# Editing a minibinder against a deazaflavin-dependent oxidoreductase

The target is a nitroreductase family deazaflavin-dependent oxidoreductase from Actinomycetes.

Target sequence: MKAPRALARFNKRVTNPIQSTYAPHLAPWAVITHVGRKSGQTYRTPVVGFRSGSTFAVVLFYGPESDWVRNVRSAGSATITRRGRDLTWSNLRVVPADTAGLPRAARTLGGAARPVLVGDLS

Starting binder: SVKKTIKIFKIILIILGILYIINKKKLEEAKKDGSKEKEAERLQNRLESIENEIGLIKFLFKMFLEKVASQ

Structure prediction before any mutation:
């Protein structure tokens, strides 16, 4: 198959990203539903996050200045879709990956340098 | 096989990288025109989805390699 056609097919699969390949076998994938601050439109952003009890921690690969992060922090909450369930994610805070009480997987993935967005699930 | 799986991870990362570059170019063009603020917001969010997908694929690749190394 020529590269342009493979890119077109892959682009369609990537634009409905997530999870048909990873979700049954790899638990860290979730989708954040958030609202654009300028448009009011709803966006869905795939994230790598880990649950510990009633908290959910998302590793910020590209930092806390990402538009989706600013959207959820501005709103104070977001919807997390994980394993076919929608949960409310609130009380959002940006903390270092080595903060006590975070799921171990978040610290492992985030390392010392990468921040984590933490919140409560309800 | 291990070699096949590694090849698949690398191919996915290359394709995601190309998609990132294409969409980044579109975003930079939209930013030049102030009347396209909503379009720029949409493109920014698409880029962030691609960025996070790259991060997830790299994470899964790391986990796969660690599993293989541990037998």
């Amino acid at each position: 198959m020529k590269a342009p056609r493979a890119l077109a097919r892959f682009n369609k699969r990537v634009t409905n990203p997530i999870q048909s390949t990873y979700a049954p076998h790899l638990a860290p994938w979730a989708v954040i539903t958030h609202v654009g601050r300028k448009s009011g439109q709803t966006y869905r952003t795939p994230v790598v996050g880990f649950r510990s009890g009633s908290t959910f921690a998302v590793v910020l690969f590209y930092g806390p200045e990402s538009d989706w992060v600013r959207n959820v922090r501005s709103a104070g909450s977001a919807t997390i879709t994980r394993r076919g369930r929608d949960l409310t994610w609130s009380n959002l805070r940006v903390v270092p990956a080595d903060t006590a009480g975070l799921p171990r997987a978040a610290r492992t993935l985030g390392g010392a340098a990468r921040p984590v967005l933490v919140g409560d699930l309800s | 096989s291990v070699k096949k799986t590694i090849k698949i991870f690398k191919i996915i990362l290359i394709i995601l990288g190309i998609l990132y570059i294409i969409n980044k170019k579109k975003l930079e063009e939209a930013k030049k025109d102030g009347s396209k603020e909503k379009e720029a917001e949409r493109l920014q969010n698409r880029l962030e989805s691609i960025e996070n997908e790259i991060g997830l694929i790299k994470f899964l690749f790391k986990m796969f390699l660690e599993k293989v190394a541990s037998q």

Every structure and every effect on binding described here is a computational prediction, not a measurement.

## 1. Position 41

What does changing the binder's E to M at position 41 do to binding? Predicted binding becomes far weaker.

In the starting design, E41 on the binder's second helix hydrogen bonds to the backbone of the target's R37, K38 and S39 loop, and to the side chains of target S39 and Y43. Methionine has similar reach but no carboxylate, so it probably cannot hold this loop. The variant has no reliable placement on the target, and the starting sequence remains the working design.

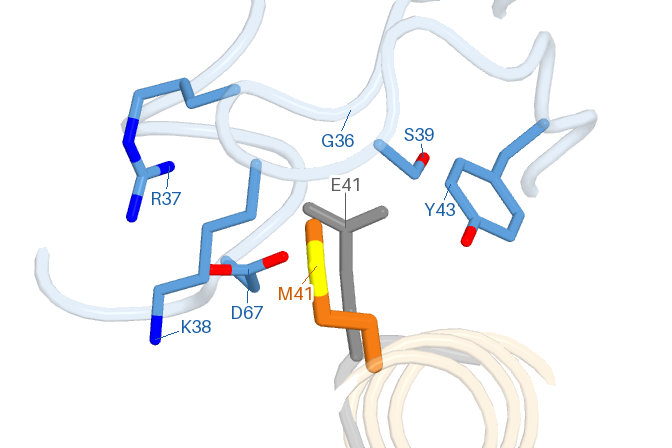
E to M at position 41, overlaid on the earlier pose, with the old side chain in gray, the new one in orange and target residues, including R37, K38, S39 and Y43, in blue. Here and below, any dashes link polar atoms that lie close in one sampled model; the text goes by what most predictions agree on, which may be fewer bonds.

## 2. Positions 41 and 56

Does a variant with E to Q at position 41 and L to D at position 56 outperform the working design? No, it is predicted to bind far worse.

Glutamine keeps the shape of binder E41 but removes its charge. Aspartate puts a charge where binder L56 rests against the target's hydrophobic W29 and V48. Either could do harm, and with both edits made together and no dependable pose, we cannot divide the blame.

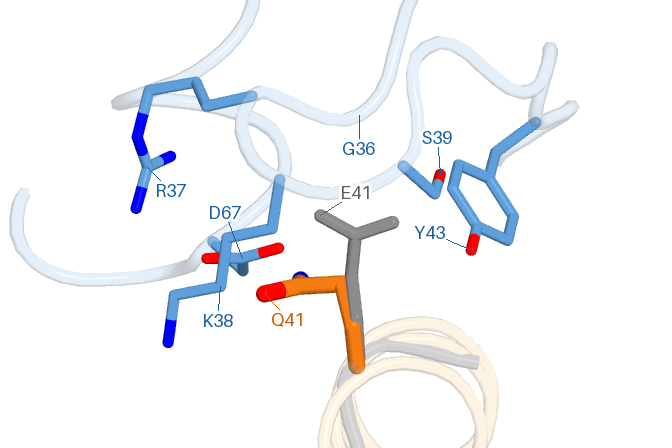
E to Q at position 41, overlaid on the earlier pose beside target G36 to S39, Y43 and D67.

## 3. Positions 37 and 45

Would passing over E to K at position 37 with N to K at position 45 mean missing a better binder? No, predicted binding falls sharply.

Binder E37 forms a salt bridge with target K38, while binder N45 lies against target Y43 and hydrogen bonds to target D67. Lysine at 37 could turn attraction into repulsion, and lysine at 45 may be too long for its site. The variant's placement is uncertain, and neither edit is tested alone.

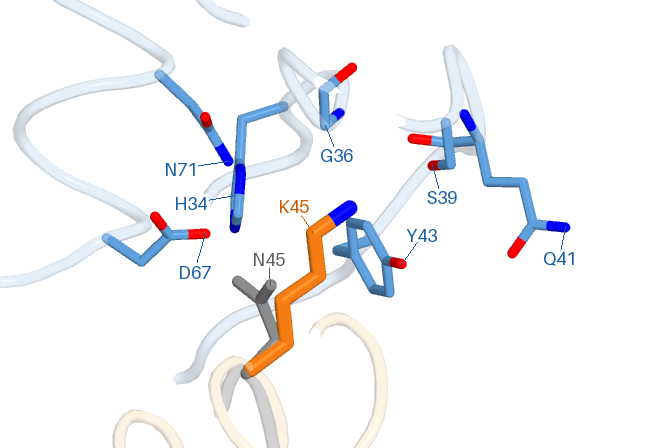
N to K at position 45, overlaid on the earlier pose near target Y43, D67 and N71.

## 4. Position 49

What does S to V at position 49 do to affinity? It raises predicted affinity, and the edit enters the working design.

Both side chains sit against target P46. Valine offers that nonpolar ring more hydrocarbon surface than serine does, which plausibly makes a better match. The binder also shifts, and its E53 loses contact with target W29, so the gain may not be purely local.

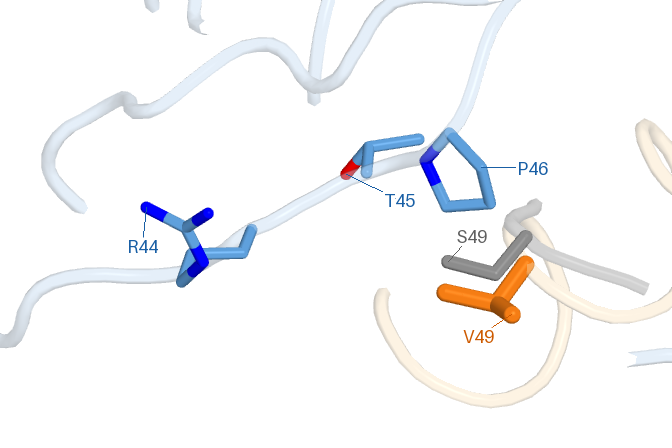
S to V at position 49, beside target R44, T45 and P46.

## 5. Position 48

True or false: E to Y at position 48 strengthens binding? False; modelled binding gets much weaker.

Binder E48 fits against target S66, D67 and W68 and hydrogen bonds to the backbone of the latter two. A carboxylate is well suited to backbone NH groups, and a bulky, neutral tyrosine probably cannot take its place. No convincing pose emerges, and the working design keeps E48.

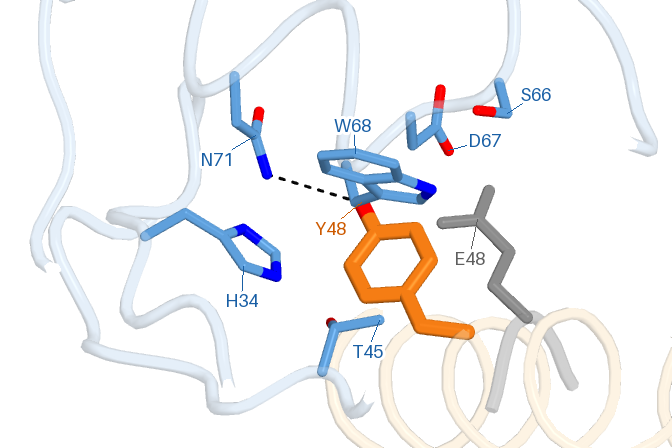
E to Y at position 48, with target S66, D67, W68 and their neighbours.

## 6. Positions 38 and 51

What follows from K to L at position 38 together with E to Q at position 51? Predicted binding becomes stronger, and both edits are carried forward.

The binder's K38 touches target S39, whereas its replacement, L38, meets target Q41 in a shifted pose. Binder R42 gains a hydrogen bond to that same glutamine, while binder E37 and E41 give up some loop contacts. Position 51 stays against target Y62. Removing a positive charge near the target's R37 and K38 may help, but neither edit can be credited separately.

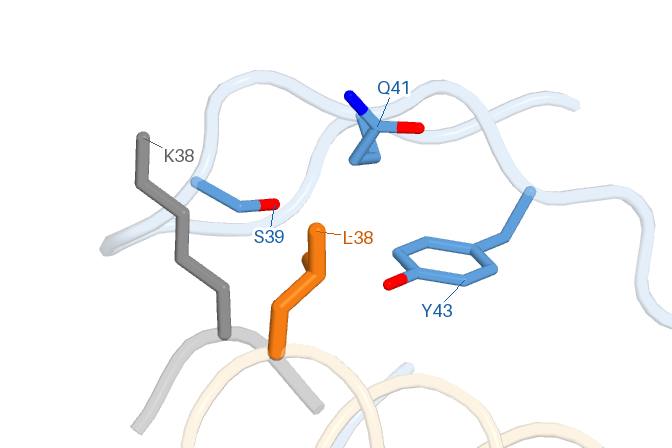
K to L at position 38, near target S39, Q41 and Y43.

## 7. Positions 55 and 59

Does G to Q at position 55 with F to L at position 59 beat the working design? Yes, it is predicted to bind better, and both edits stay.

Binder G55 only grazes target F61. Glutamine reaches across to target F61 and Y62 and hydrogen bonds to the tyrosine. Binder L59 keeps the phenylalanine's contact with target L109 and adds target P28. The pose shifts too, returning binder E37 and L38 to the loop around target K38 at the expense of the contacts with target Q41. Filling the space beside the aromatic rings is a plausible benefit, though the gain belongs to the pair.

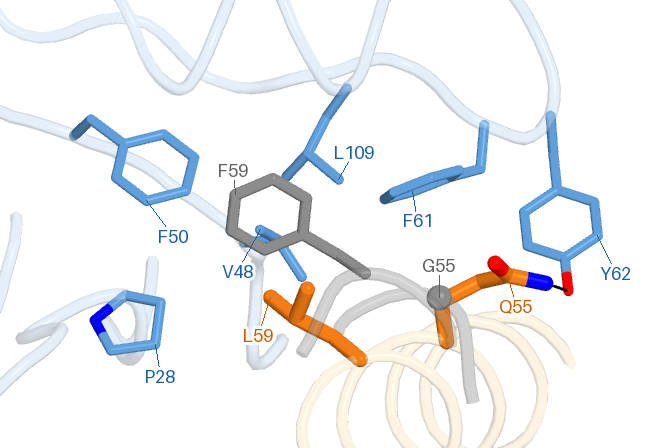
G to Q at position 55 and F to L at position 59, with target P28, F61, Y62 and L109.

## 8. Positions 15 and 60

Would we miss a better binder by skipping I to S at position 15 with L to R at position 60? No, predicted binding is about the same, and neither edit is kept.

On the binder's first helix, serine gives up the contact that I15 makes with target F10. On the second, arginine lies against target W29 as leucine does, perhaps using its long hydrocarbon stem. Binder E37 and L38 also slip off the target loop. Unless opposing effects cancel, these positions seem tolerant.

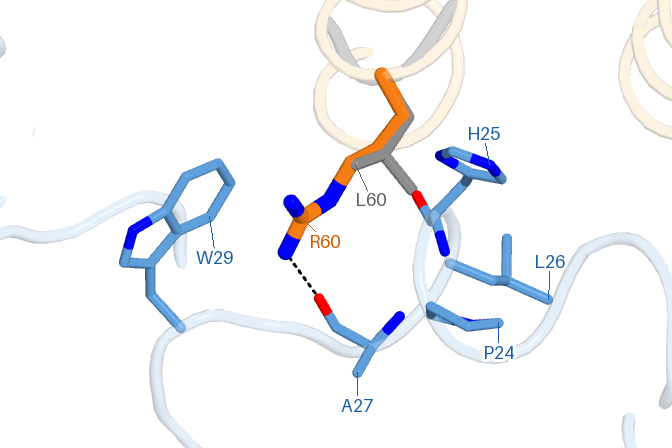
L to R at position 60 near target L26 and W29, with the old binder overlaid on the new pose.

## 9. Position 51

How does Q to L at position 51 affect affinity? It leaves predicted affinity about where it is, so the binder keeps Q51.

Both residues lean on target Y62 and hydrogen bond to it through their own backbone, which suggests that the glutamine's amide is dispensable. Binder E41 loses its bond to the backbone of target R37 at no evident cost.

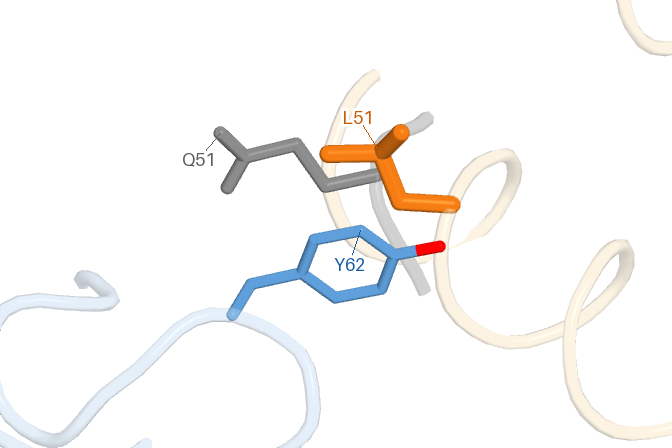
Q to L at position 51, beside target Y62.

## 10. Positions 12 and 51

True or false: I to W at position 12 with Q to I at position 51 improves binding? False; predicted binding weakens, and the pair is set aside.

Binder I12 has no lasting contact with the target, whereas tryptophan hydrogen bonds to target N11 and lies against target V14, T15 and I18. Binder I51 still touches target Y62 but lacks the backbone hydrogen bond, and binder E37 and L38 lose their packing against the loop. The bulky ring or the branched isoleucine may disturb the fit. Notice that new contacts need not add up to a better design.

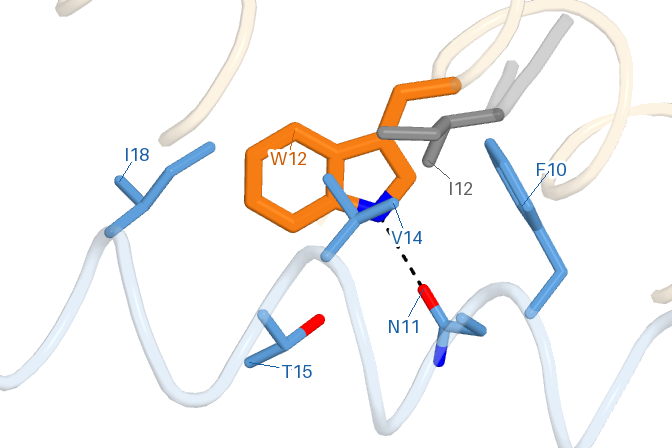
I to W at position 12, with target N11, V14, T15 and I18.

## 11. Positions 8 and 52

What is the consequence of I to A at position 8 with N to Y at position 52? Computed binding becomes far weaker, and neither edit is kept.

The compact binder N52 sits on target P46 and hydrogen bonds to its backbone. Tyrosine instead meets target V47 and F61 and bonds to the backbone of target V48. Binder position 8 gains a contact with target I18, while binder E37 and L38 lose their loop packing. Crowding at position 52 is a reasonable suspect, but that edit is not isolated.

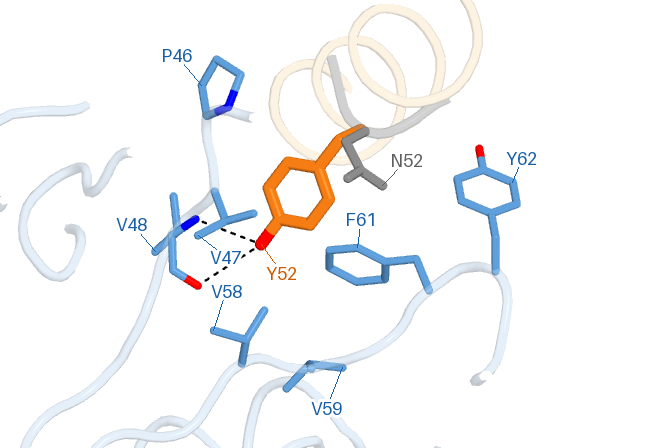
N to Y at position 52, among target P46, V47, V48 and F61.

## 12. Position 48

Does E to M at position 48 outperform the working design? No, it is predicted to fall far short.

Methionine is flexible and close to glutamate in size, yet this variant, like the tyrosine one, cannot be placed reliably. Bulk alone is therefore an unlikely explanation. Both replacements remove the carboxylate that bonds to the backbone of target D67 and W68, and that is probably the loss that matters.

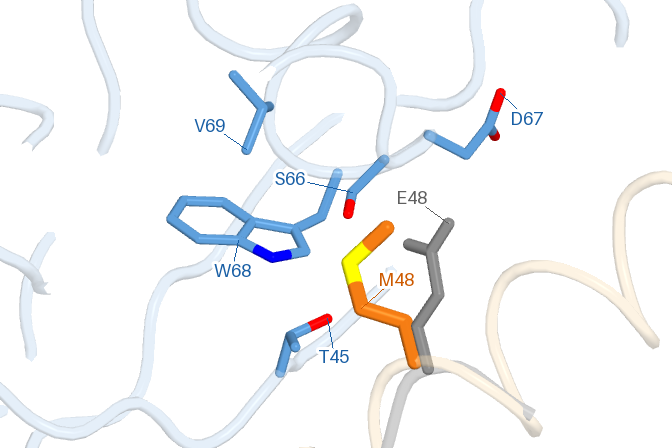
E to M at position 48, overlaid on the earlier pose beside target S66, D67 and W68.

## 13. Positions 26 and 63

If we leave out K to E at position 26 and M to E at position 63, do we lose a better binder? No, the pair is expected to bind about as well, and the working design stands.

These positions lie on the binder's first and second helices respectively, and neither holds a consistent target contact before or after. The added negative charge presumably faces solvent.

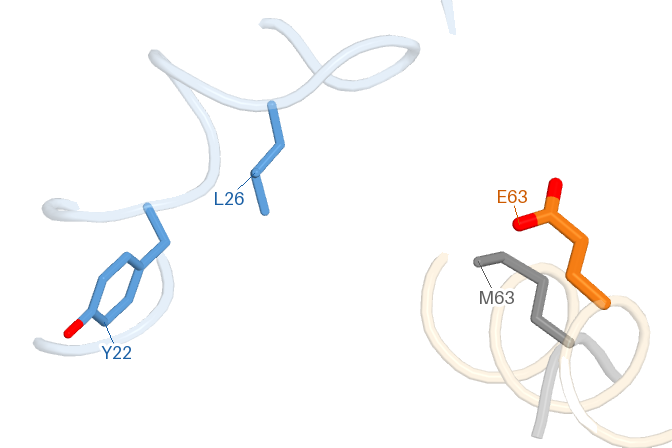
M to E at position 63, with target Y22 and L26.

## 14. Position 41

What does E to Y at position 41 do to affinity? It greatly reduces predicted affinity, so the binder keeps E41.

Tyrosine can hydrogen bond, but a hydroxyl on a large ring is unlikely to reproduce the glutamate's network with the target's R37 to S39 loop and Y43. There is no trustworthy pose to show what it does instead.

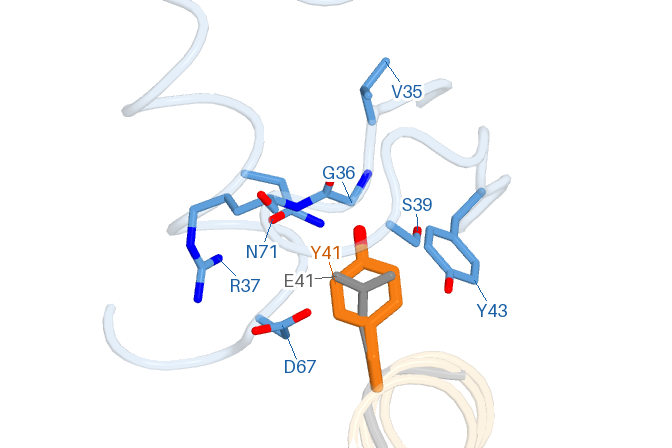
E to Y at position 41, overlaid on the earlier pose near target G36, R37, S39 and Y43.

## 15. Positions 8 and 63

True or false: I to K at position 8 with M to E at position 63 strengthens binding? False; predicted binding is essentially unchanged, and the edits are not adopted.

Neither original residue touches the target consistently. Now binder K8 meets target V14, binder E63 brushes target Y22, and binder L60 picks up target L26. These peripheral contacts appear to add little.

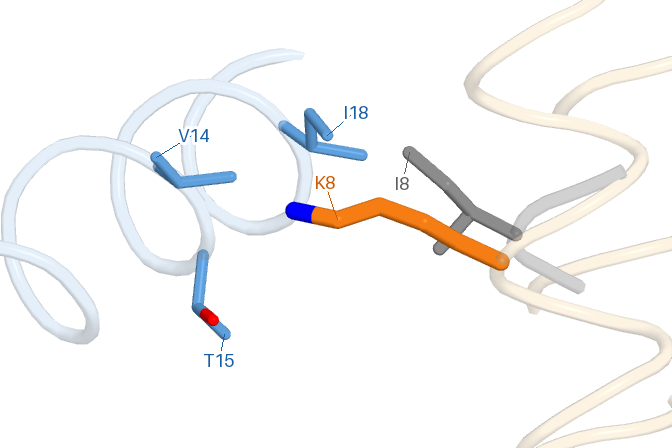
I to K at position 8, near target V14, T15 and I18.

## 16. Position 41

What happens to binding with E to N at position 41? It is predicted to become far weaker, and the working design is unchanged.

Asparagine is polar, but it is neutral and shorter than glutamate, and the variant finds no dependable pose. Methionine, tyrosine and asparagine each fare badly here, as does glutamine in a paired edit. The simplest inference is that the target's R37 to S39 loop needs a negative charge at glutamate's reach, even with target D67 nearby.

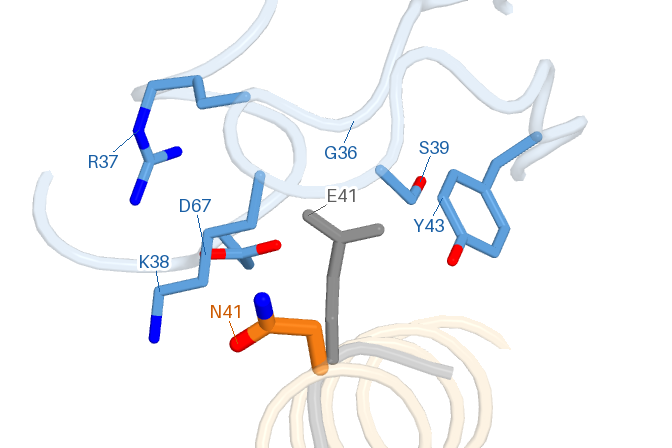
E to N at position 41, overlaid on the earlier pose beside target G36 to S39, Y43 and D67.

## The best design and what the predictions favor

The best design comes from trial 7 and is predicted to bind far better than the start. It carries K to L at position 38, S to V at position 49, E to Q at position 51, G to Q at position 55 and F to L at position 59.

Final binder: SVKKTIKIFKIILIILGILYIINKKKLEEAKKDGSKELEAERLQNRLEVIQNEIQLIKLLFKMFLEKVASQ

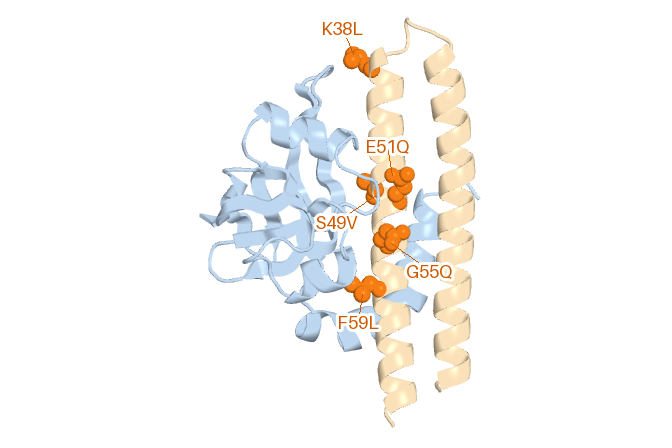
The final complex, with the target in pale blue, the binder in pale orange and the side chains that differ from the start as orange spheres.

The predictions favor an interface carried by the binder's second helix and anchored by glutamates: E41 for the target's R37 to S39 loop and Y43, and E48 for the backbone of target D67 and W68. Beside them, they favor a small hydrophobic residue, valine, at position 49 against target P46.

From paired edits, they favor leucine at 38 with glutamine at 51, where leucine serves about equally well. They also favor glutamine at 55, reaching target F61 and Y62, with leucine at 59 against target P28 and L109. Less certainly, they support keeping binder E37, the compact polar N45 and N52, and the hydrophobic L56.

The predictions argue most firmly against replacing either anchoring glutamate with a neutral residue. Lysines at 37 and 45, a large ring at 52 and a charge at 56 are also suspect, and none of the variants that add contacts from the first helix brings a predicted gain.